Substitutions in a nanobody against thioredoxin H2-2

The target is thioredoxin H2-2 from Mesangiospermae: MMVINFTASWCGPCRTIEPAIKVLAAKFTDVIFVKIDVDELMSVSEEWKVQTMPTFVLVKKGMEVDKVVGAKKDELQRKIERQRF

The starting nanobody, numbered sequentially rather than by an antibody scheme, is: EVKLVESGGGLVQPGGSLRLSCAASGSVSSLKAMGWYRQTPGKQRDLVADINRRGIVYYGDSVKGRFTISRDNTKNTVYLQMNSLKPEDTAVYYCYGYLSEDLQYWGQGTQVTVSS

This is the structural model for those sequences.
């Protein structure tokens, strides 16, 4: 399973949640965490239809299985726990 | 070098609407995002909303659902539609342009007053 963290340098909340994302990555070592800058990898953000910052997309076998819109660390953790199996 | 000019502030009653505009000129192609901060006396500027060239947005929690940010890339202009205004929205609203972590450009500010 993969978590795509769509971020941008201009996004203050993206920077604020980053320490919590690092904790989740250390906790769920069976989950791949990927960071995508929406301004540098524009085609990827368009493919995944990212419209609001920050956005986290949970992916299994190349397909979205869940999404978190906003800097909602507790919601993200709950969704990872649900999907990681 | 980027210059930002705001317009559209004013006095409005609670529940009313205003639309702010910010026109950018100069080296505008280098801006990654544009947006709005607001400041009340004695407080730090608070991020209201911002938007990149492709229309990806952020909204502060206190304005989400009431304010809409948009941009016209052909005019290098960003708009803030402010609906359902409350007295706590009273502030000076500053347009800003984000170039990098080390360089942001700021407008002069426009007063928005929400009062009965």
């Amino acid at each position: 399973m993969m978590v795509i963290n769509f971020t941008a340098s201009w996004c203050g909340p993206c920077r604020t949640i980053e320490p919590a994302i690092k904790v989740l990555a250390a906790k769920f070592t069976d989950v791949i965490f990927v960071k995508i800058d929406v301004d540098e990898l524009m085609s990827v953000s368009e493919e995944w239809k990212v419209q609001t910052m920050p956005t986290f997309v949970l992916v299994k076998k190349g397909m979205e299985v869940d999404k978190v819109v906003g800097a909602k660390k507790d919601e993200l953790q709950r969704k990872i726990e649900r999907q990681r199996f | 070098e980027v210059k930002l000019v705001e317009s559209g502030g004013g006095l409005v009653q609670p529940g009313g609407s205003l639309r702010l505009s910010c026109a950018a000129s100069g080296s505008v192609s280098s801006l990654k995002a544009m947006g709005w901060y607001r400041q009340t006396p004695g407080k730090q500027r608070d991020l209201v909303a911002d938007i990149n060239r492709r229309g990806i947005v952020y909204y502060g929690d206190s304005v989400k659902g009431r304010f809409t940010i948009s941009r016209d890339n052909t005019k290098n202009t960003v708009y803030l539609q402010m609906n359902s205004l409350k007295p706590e929205d009273t502030a000076v609203y500053y347009c800003y342009g984000y170039l990098s972590e080390d360089l942001q450009y700021w407008g002069q500010g426009t007063q928005v007053t929400v009062s009965s």

All structures and binding effects described here are predicted by computation, not measured.

What does Y98→G, in the binder's CDR3, do in the first trial? By the score it is far inferior to the parent sequence, meaning the best design so far, here the starting one. Y98 lies against the target's S9 and W10 and hydrogen-bonds to the S9 backbone. Glycine has no side chain to do either job, and the variant has no reliably predicted binding position.

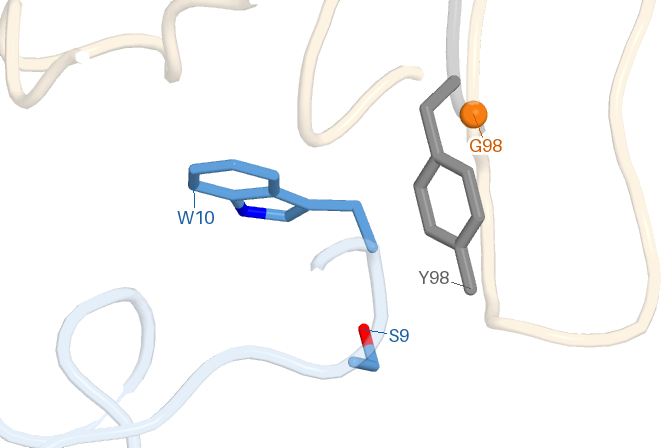
Y98→G beside target S9 and W10, with the old side chain gray, the new one orange and target residues blue. The close-ups each come from a single predicted structure, whose polar contacts are dashed; only those that persist from model to model count as bonds in the text.

How does N52→R, in CDR2, compare with the same parent sequence? It is inferior by a wide margin. N52 rests on the target's W10 and hydrogen-bonds to its D39, whereas the arginine variant settles into no dependable pose. Arginine could in principle pair with aspartate, but it is probably too long for a spot that asparagine already spans.

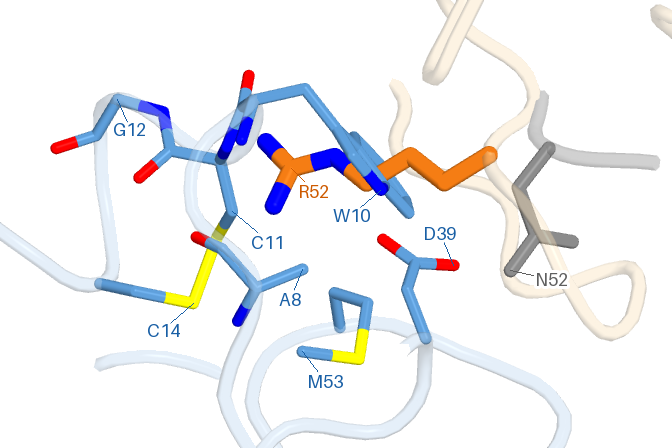
N52→R laid onto the earlier design's pose, near target W10, C11, D39 and M53.

What happens with Y98→N? The score marks it as greatly inferior, and its placement on the target is uncertain. Asparagine can form hydrogen bonds, but it lacks the reach and broad face that tyrosine brings to the target's S9 and W10. Together with the glycine result, this suggests that position 98 needs bulk, and that a small polar group is not enough.

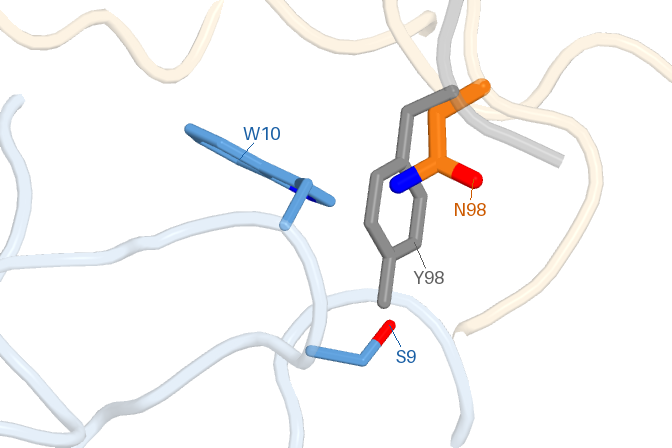
Y98→N laid onto the earlier design's pose, beside target S9 and W10.

How does Y58→L fare in CDR2? This variant is superior by the score and becomes the parent sequence. Tyrosine leans only on the target's P13, while leucine also meets W10, C11 and M53. A compact, branched side chain seems to fit this nonpolar patch at the thioredoxin active site better than a long, flat ring. The gain comes even though the binder's R54 loses its hydrogen bonds to the backbone of target V38 and M42, and the binder's I56 loses contact with target Q51.

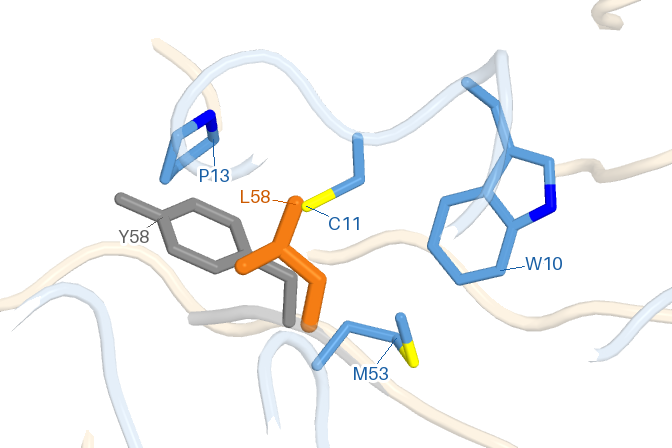
Y58→L among target W10, C11, P13 and M53.

With L58 in place, what follows from N52→K/I56→L? The pair is far inferior by the score. In the parent sequence, N52 engages the target's W10 and D39, and I56 nestles against its V38, T52 and M53; the variant yields no trustworthy complex. Lysine may be too long, as arginine seems to be, while leucine shifts the branch point of a closely fitted side chain. Their separate effects cannot be told apart.

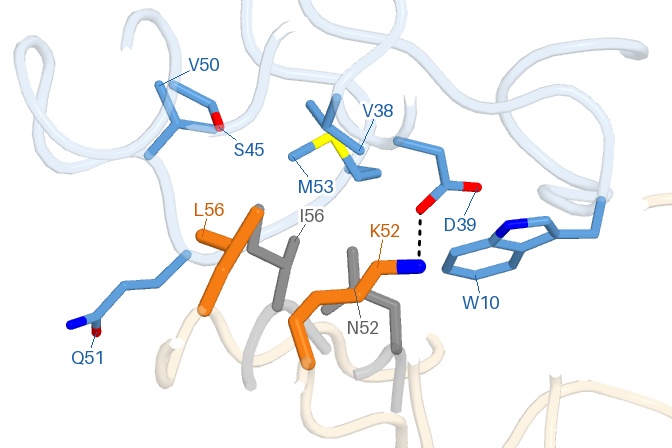
N52→K/I56→L with target W10, V38, D39, Q51 and M53.

What is the effect of A33→Y/G55→L, in CDR1 and CDR2? A much inferior score results, and no binding mode stands out. The methyl group of A33 sits against the target's W10, where a tyrosine ring may find no room. G55 only grazes the target's Q51, but glycine often permits loop turns that leucine would strain. Either substitution could be responsible.

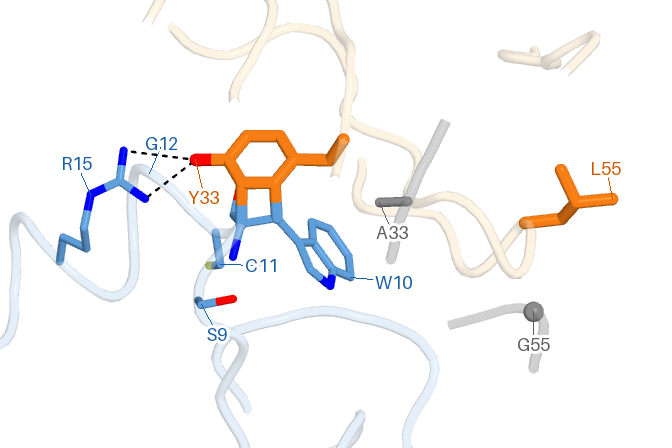
A33→Y/G55→L near target S9, W10, C11, G12 and R15.

Where does K32→F/Y98→F stand against the parent sequence? It is markedly inferior by the score, with no well-defined pose. K32, in CDR1, brushes the target's S9, W10 and D39, and phenylalanine puts a rigid, uncharged ring near that aspartate. At position 98, phenylalanine keeps the ring but drops the hydroxyl that bonds to the backbone of target S9. This trial alone cannot say which matters.

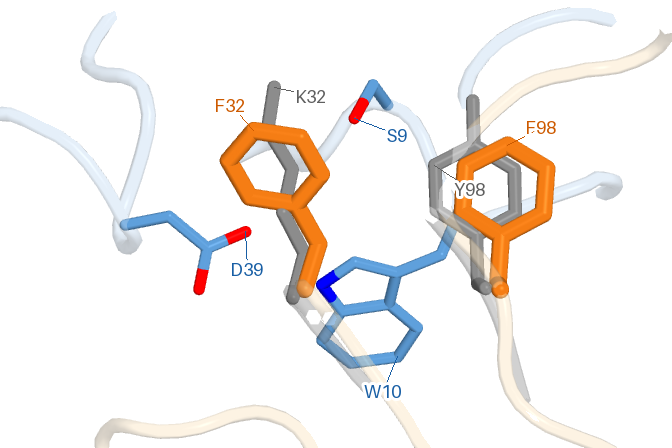
K32→F/Y98→F laid onto the earlier design's pose, by target S9, W10 and D39.

What does R54→V bring to CDR2? The score rates it superior, so V54 joins L58 in the parent sequence. Arginine lies along the target's M42 and E46 and forms a salt bridge with E46, whereas valine keeps only the contact with M42, on a target helix. Elsewhere, the binder's K32 gains a salt bridge to target E40, I56 reaches target V50, and Y98 adds a further hydrogen bond to target S9. A salt bridge at the edge of an interface is often worth little in water, and a short hydrophobic side chain may let the rest of the binder sit more snugly.

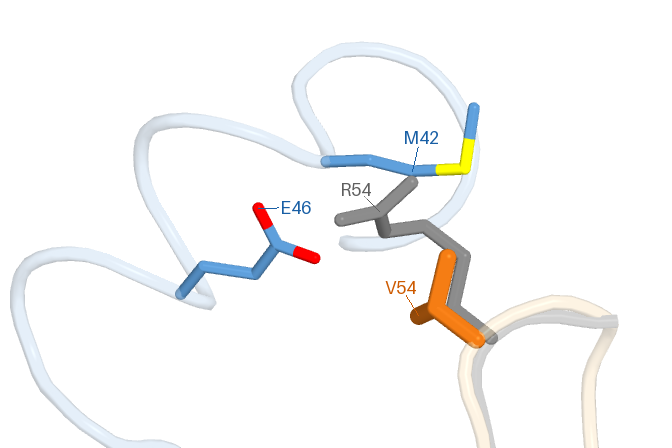
R54→V next to target M42 and E46.

How does N52→R behave on this new parent sequence? Once more it is far inferior by the score. Asparagine's contact with target W10 and hydrogen bond to target D39 give way to a complex that cannot be placed with confidence. Since the neighbouring R54 is now gone, repulsion between two arginines is an unlikely explanation, and poor fit at position 52 is the more plausible one.

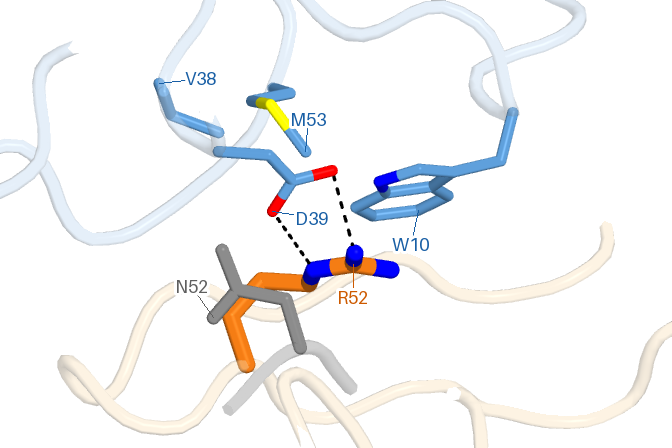
N52→R among target W10, V38, D39 and M53.

What comes of I56→Q/L58→W, both in CDR2? The variant proves heavily inferior by the score and lacks a reliable pose. I56 covers the target's V38 and the stretch from V50 to M53, while L58 fills the space by W10, C11, P13 and M53. Glutamine puts a polar amide into the first site, and tryptophan puts a large ring system into the second. Both are plausible mismatches, but neither is tested alone.

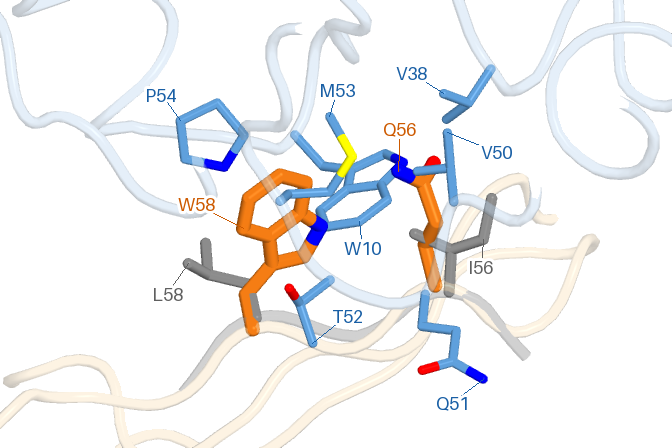
I56→Q/L58→W laid onto the earlier design's pose, with target W10, V38 and V50 through P54.

How does N52→I/Y96→R turn out? By the score it is inferior to a large degree, and the binder finds no settled position. Isoleucine cannot make the hydrogen bond that N52 gives to the target's D39, so shedding length and charge relative to arginine may not be enough here. Y96, at the base of CDR3, has no consistent contact with the target, but arginine there could disturb the binder itself, which leaves the cause open.

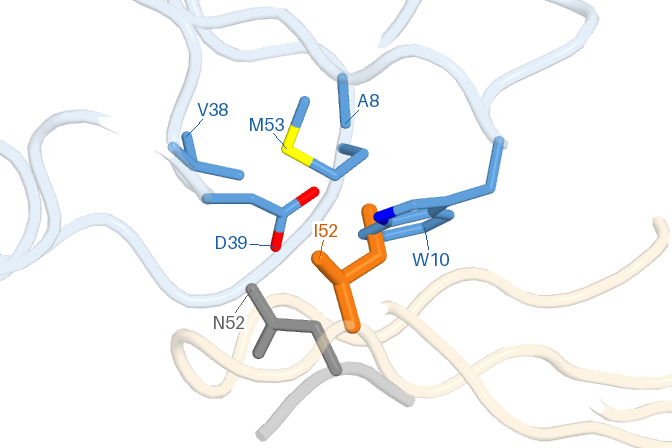
N52→I laid onto the earlier design's pose, near target W10, V38, D39 and M53.

What does the pair D50→L/Y98→F, in CDR2 and CDR3, do? It is superior by the score, and both substitutions enter the parent sequence. Position 50 touches the target's W10 before and after, but a hydrophobic side chain replaces a carboxylate, which is costly to shield from water. F98 still lies against target S9 and W10, without tyrosine's hydrogen bonds to S9. Less polar surroundings for W10 may explain the gain, though neither substitution can be credited alone. The hydroxyl is dispensable in this setting, which casts suspicion on K32→F in the earlier pair.

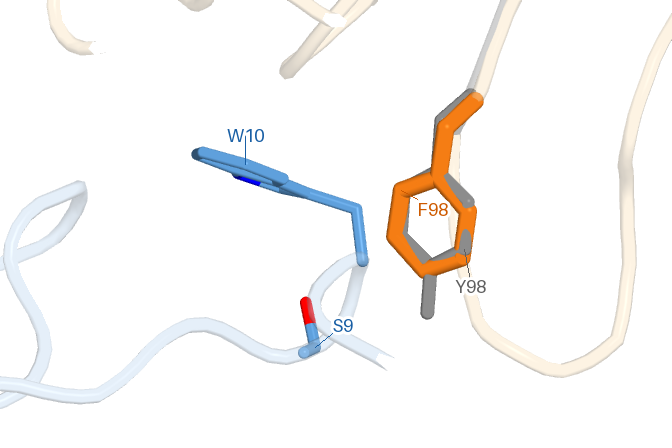
Y98→F beside target S9 and W10.

Now that L50 and F98 are present, what does A33→I do in CDR1? The result is far inferior by the score. Alanine touches the target's W10, and with isoleucine no convincing complex emerges. Hydrophobic character is apparently not sufficient next to this tryptophan: the extra carbons probably occupy space that its ring needs.

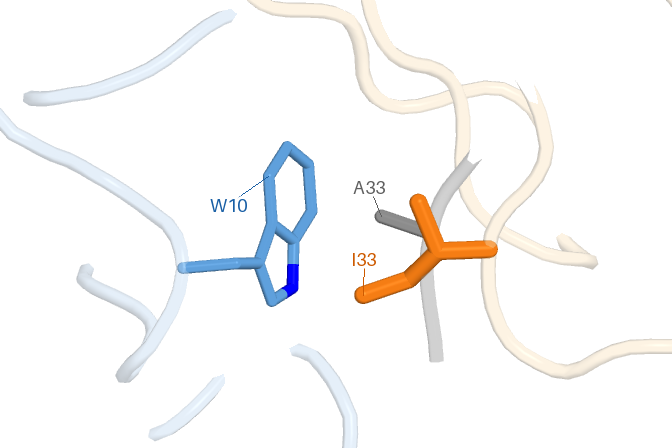
A33→I beside target W10.

What happens when L58→Y restores the starting residue? The score shows it to be greatly inferior. The binder keeps a defined pose, and tyrosine touches the target's P13 and M53, but leucine's contacts with W10 and C11 are gone. The exchange has now been made in both directions on different backgrounds, and both favor leucine, probably for its closer fit.

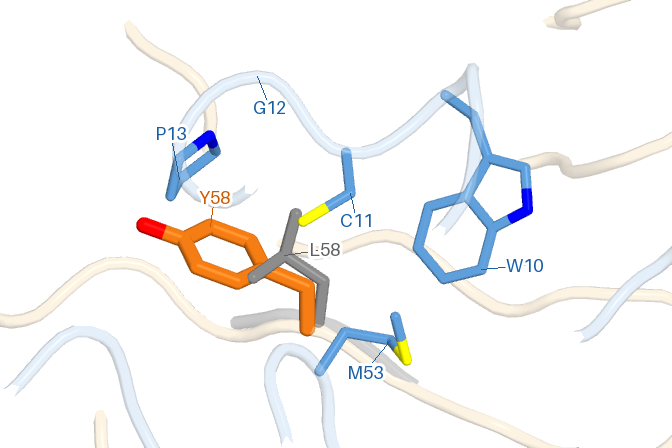
L58→Y with target W10, C11, G12, P13 and M53.

How does L50→R/G55→S, within CDR2, compare? This pair is far inferior to the parent sequence by the score. R50 still touches the target's W10 and adds a hydrogen bond to its backbone, and the binder's E101 gains a salt bridge with target R15. S55, like glycine, only skims target Q51. However, the binder's L58 loses its contacts with target W10 and M53. The long, charged arginine may disrupt packing that the new polar bonds cannot replace, although a contribution from serine cannot be excluded.

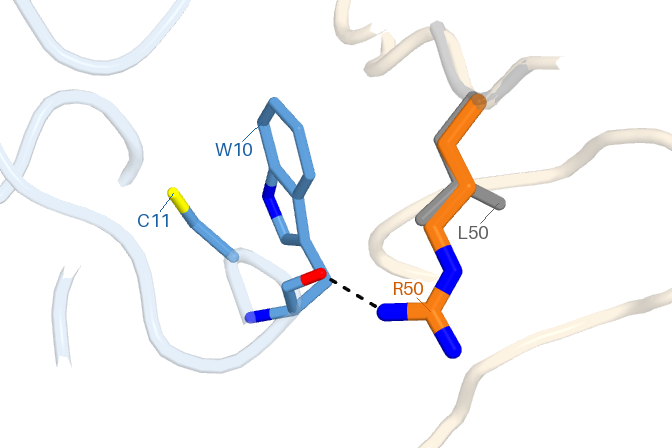
L50→R next to target W10 and C11.

What is the outcome of A33→L? It is much inferior by the score, so the parent sequence stays as it is. Alanine's contact with the target's W10 is replaced by no dependable arrangement at all. Leucine branches farther from the backbone than isoleucine yet fares similarly, which points to size rather than branching as the likely problem.

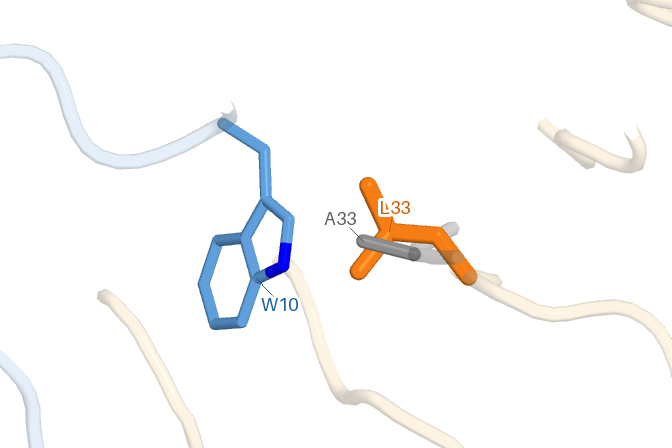
A33→L beside target W10.

The best design overall carries D50→L/R54→V/Y58→L/Y98→F. It is far superior to the starting design by the score, and its interface is predicted with confidence.

Its sequence is: EVKLVESGGGLVQPGGSLRLSCAASGSVSSLKAMGWYRQTPGKQRDLVALINRVGIVLYGDSVKGRFTISRDNTKNTVYLQMNSLKPEDTAVYYCYGFLSEDLQYWGQGTQVTVSS

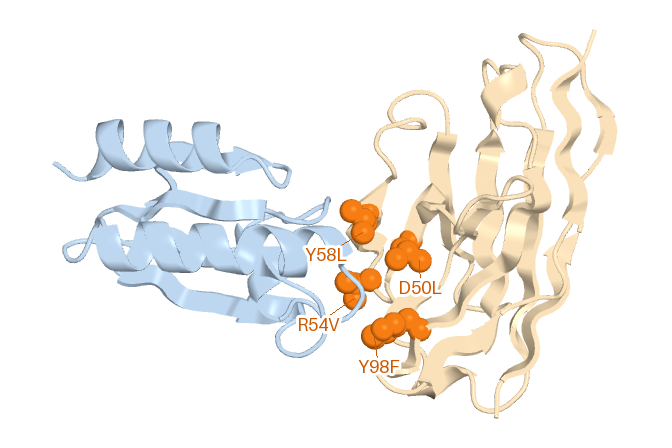
The whole final complex, with the target pale blue, the binder pale orange and side chains that differ from the start as orange spheres.

The predictions favor a binder that encloses the target's W10 with closely fitted, mostly nonpolar side chains. That means a residue as small as alanine at binder position 33, an aromatic ring at 98, and leucine at 58, where it also covers target C11, P13 and M53. Leucine at 50 is favored in combination with F98. The polar exception is the binder's N52, which touches W10 while hydrogen-bonding to target D39, a residue that the binder's K32 also contacts in the final model.

Beside this cluster, the binder's I56 covers target V38 and V50 through M53, and V57 pairs its backbone with that of target Q51 and M53, though neither binder position is varied alone. At 54, a short hydrophobic side chain against target M42 is preferred to arginine and its salt bridge. The predictions argue against larger residues at 33, arginine at 52, small residues at 98, tyrosine at 58, and extra polar bonds that come at the expense of packing around the target's W10.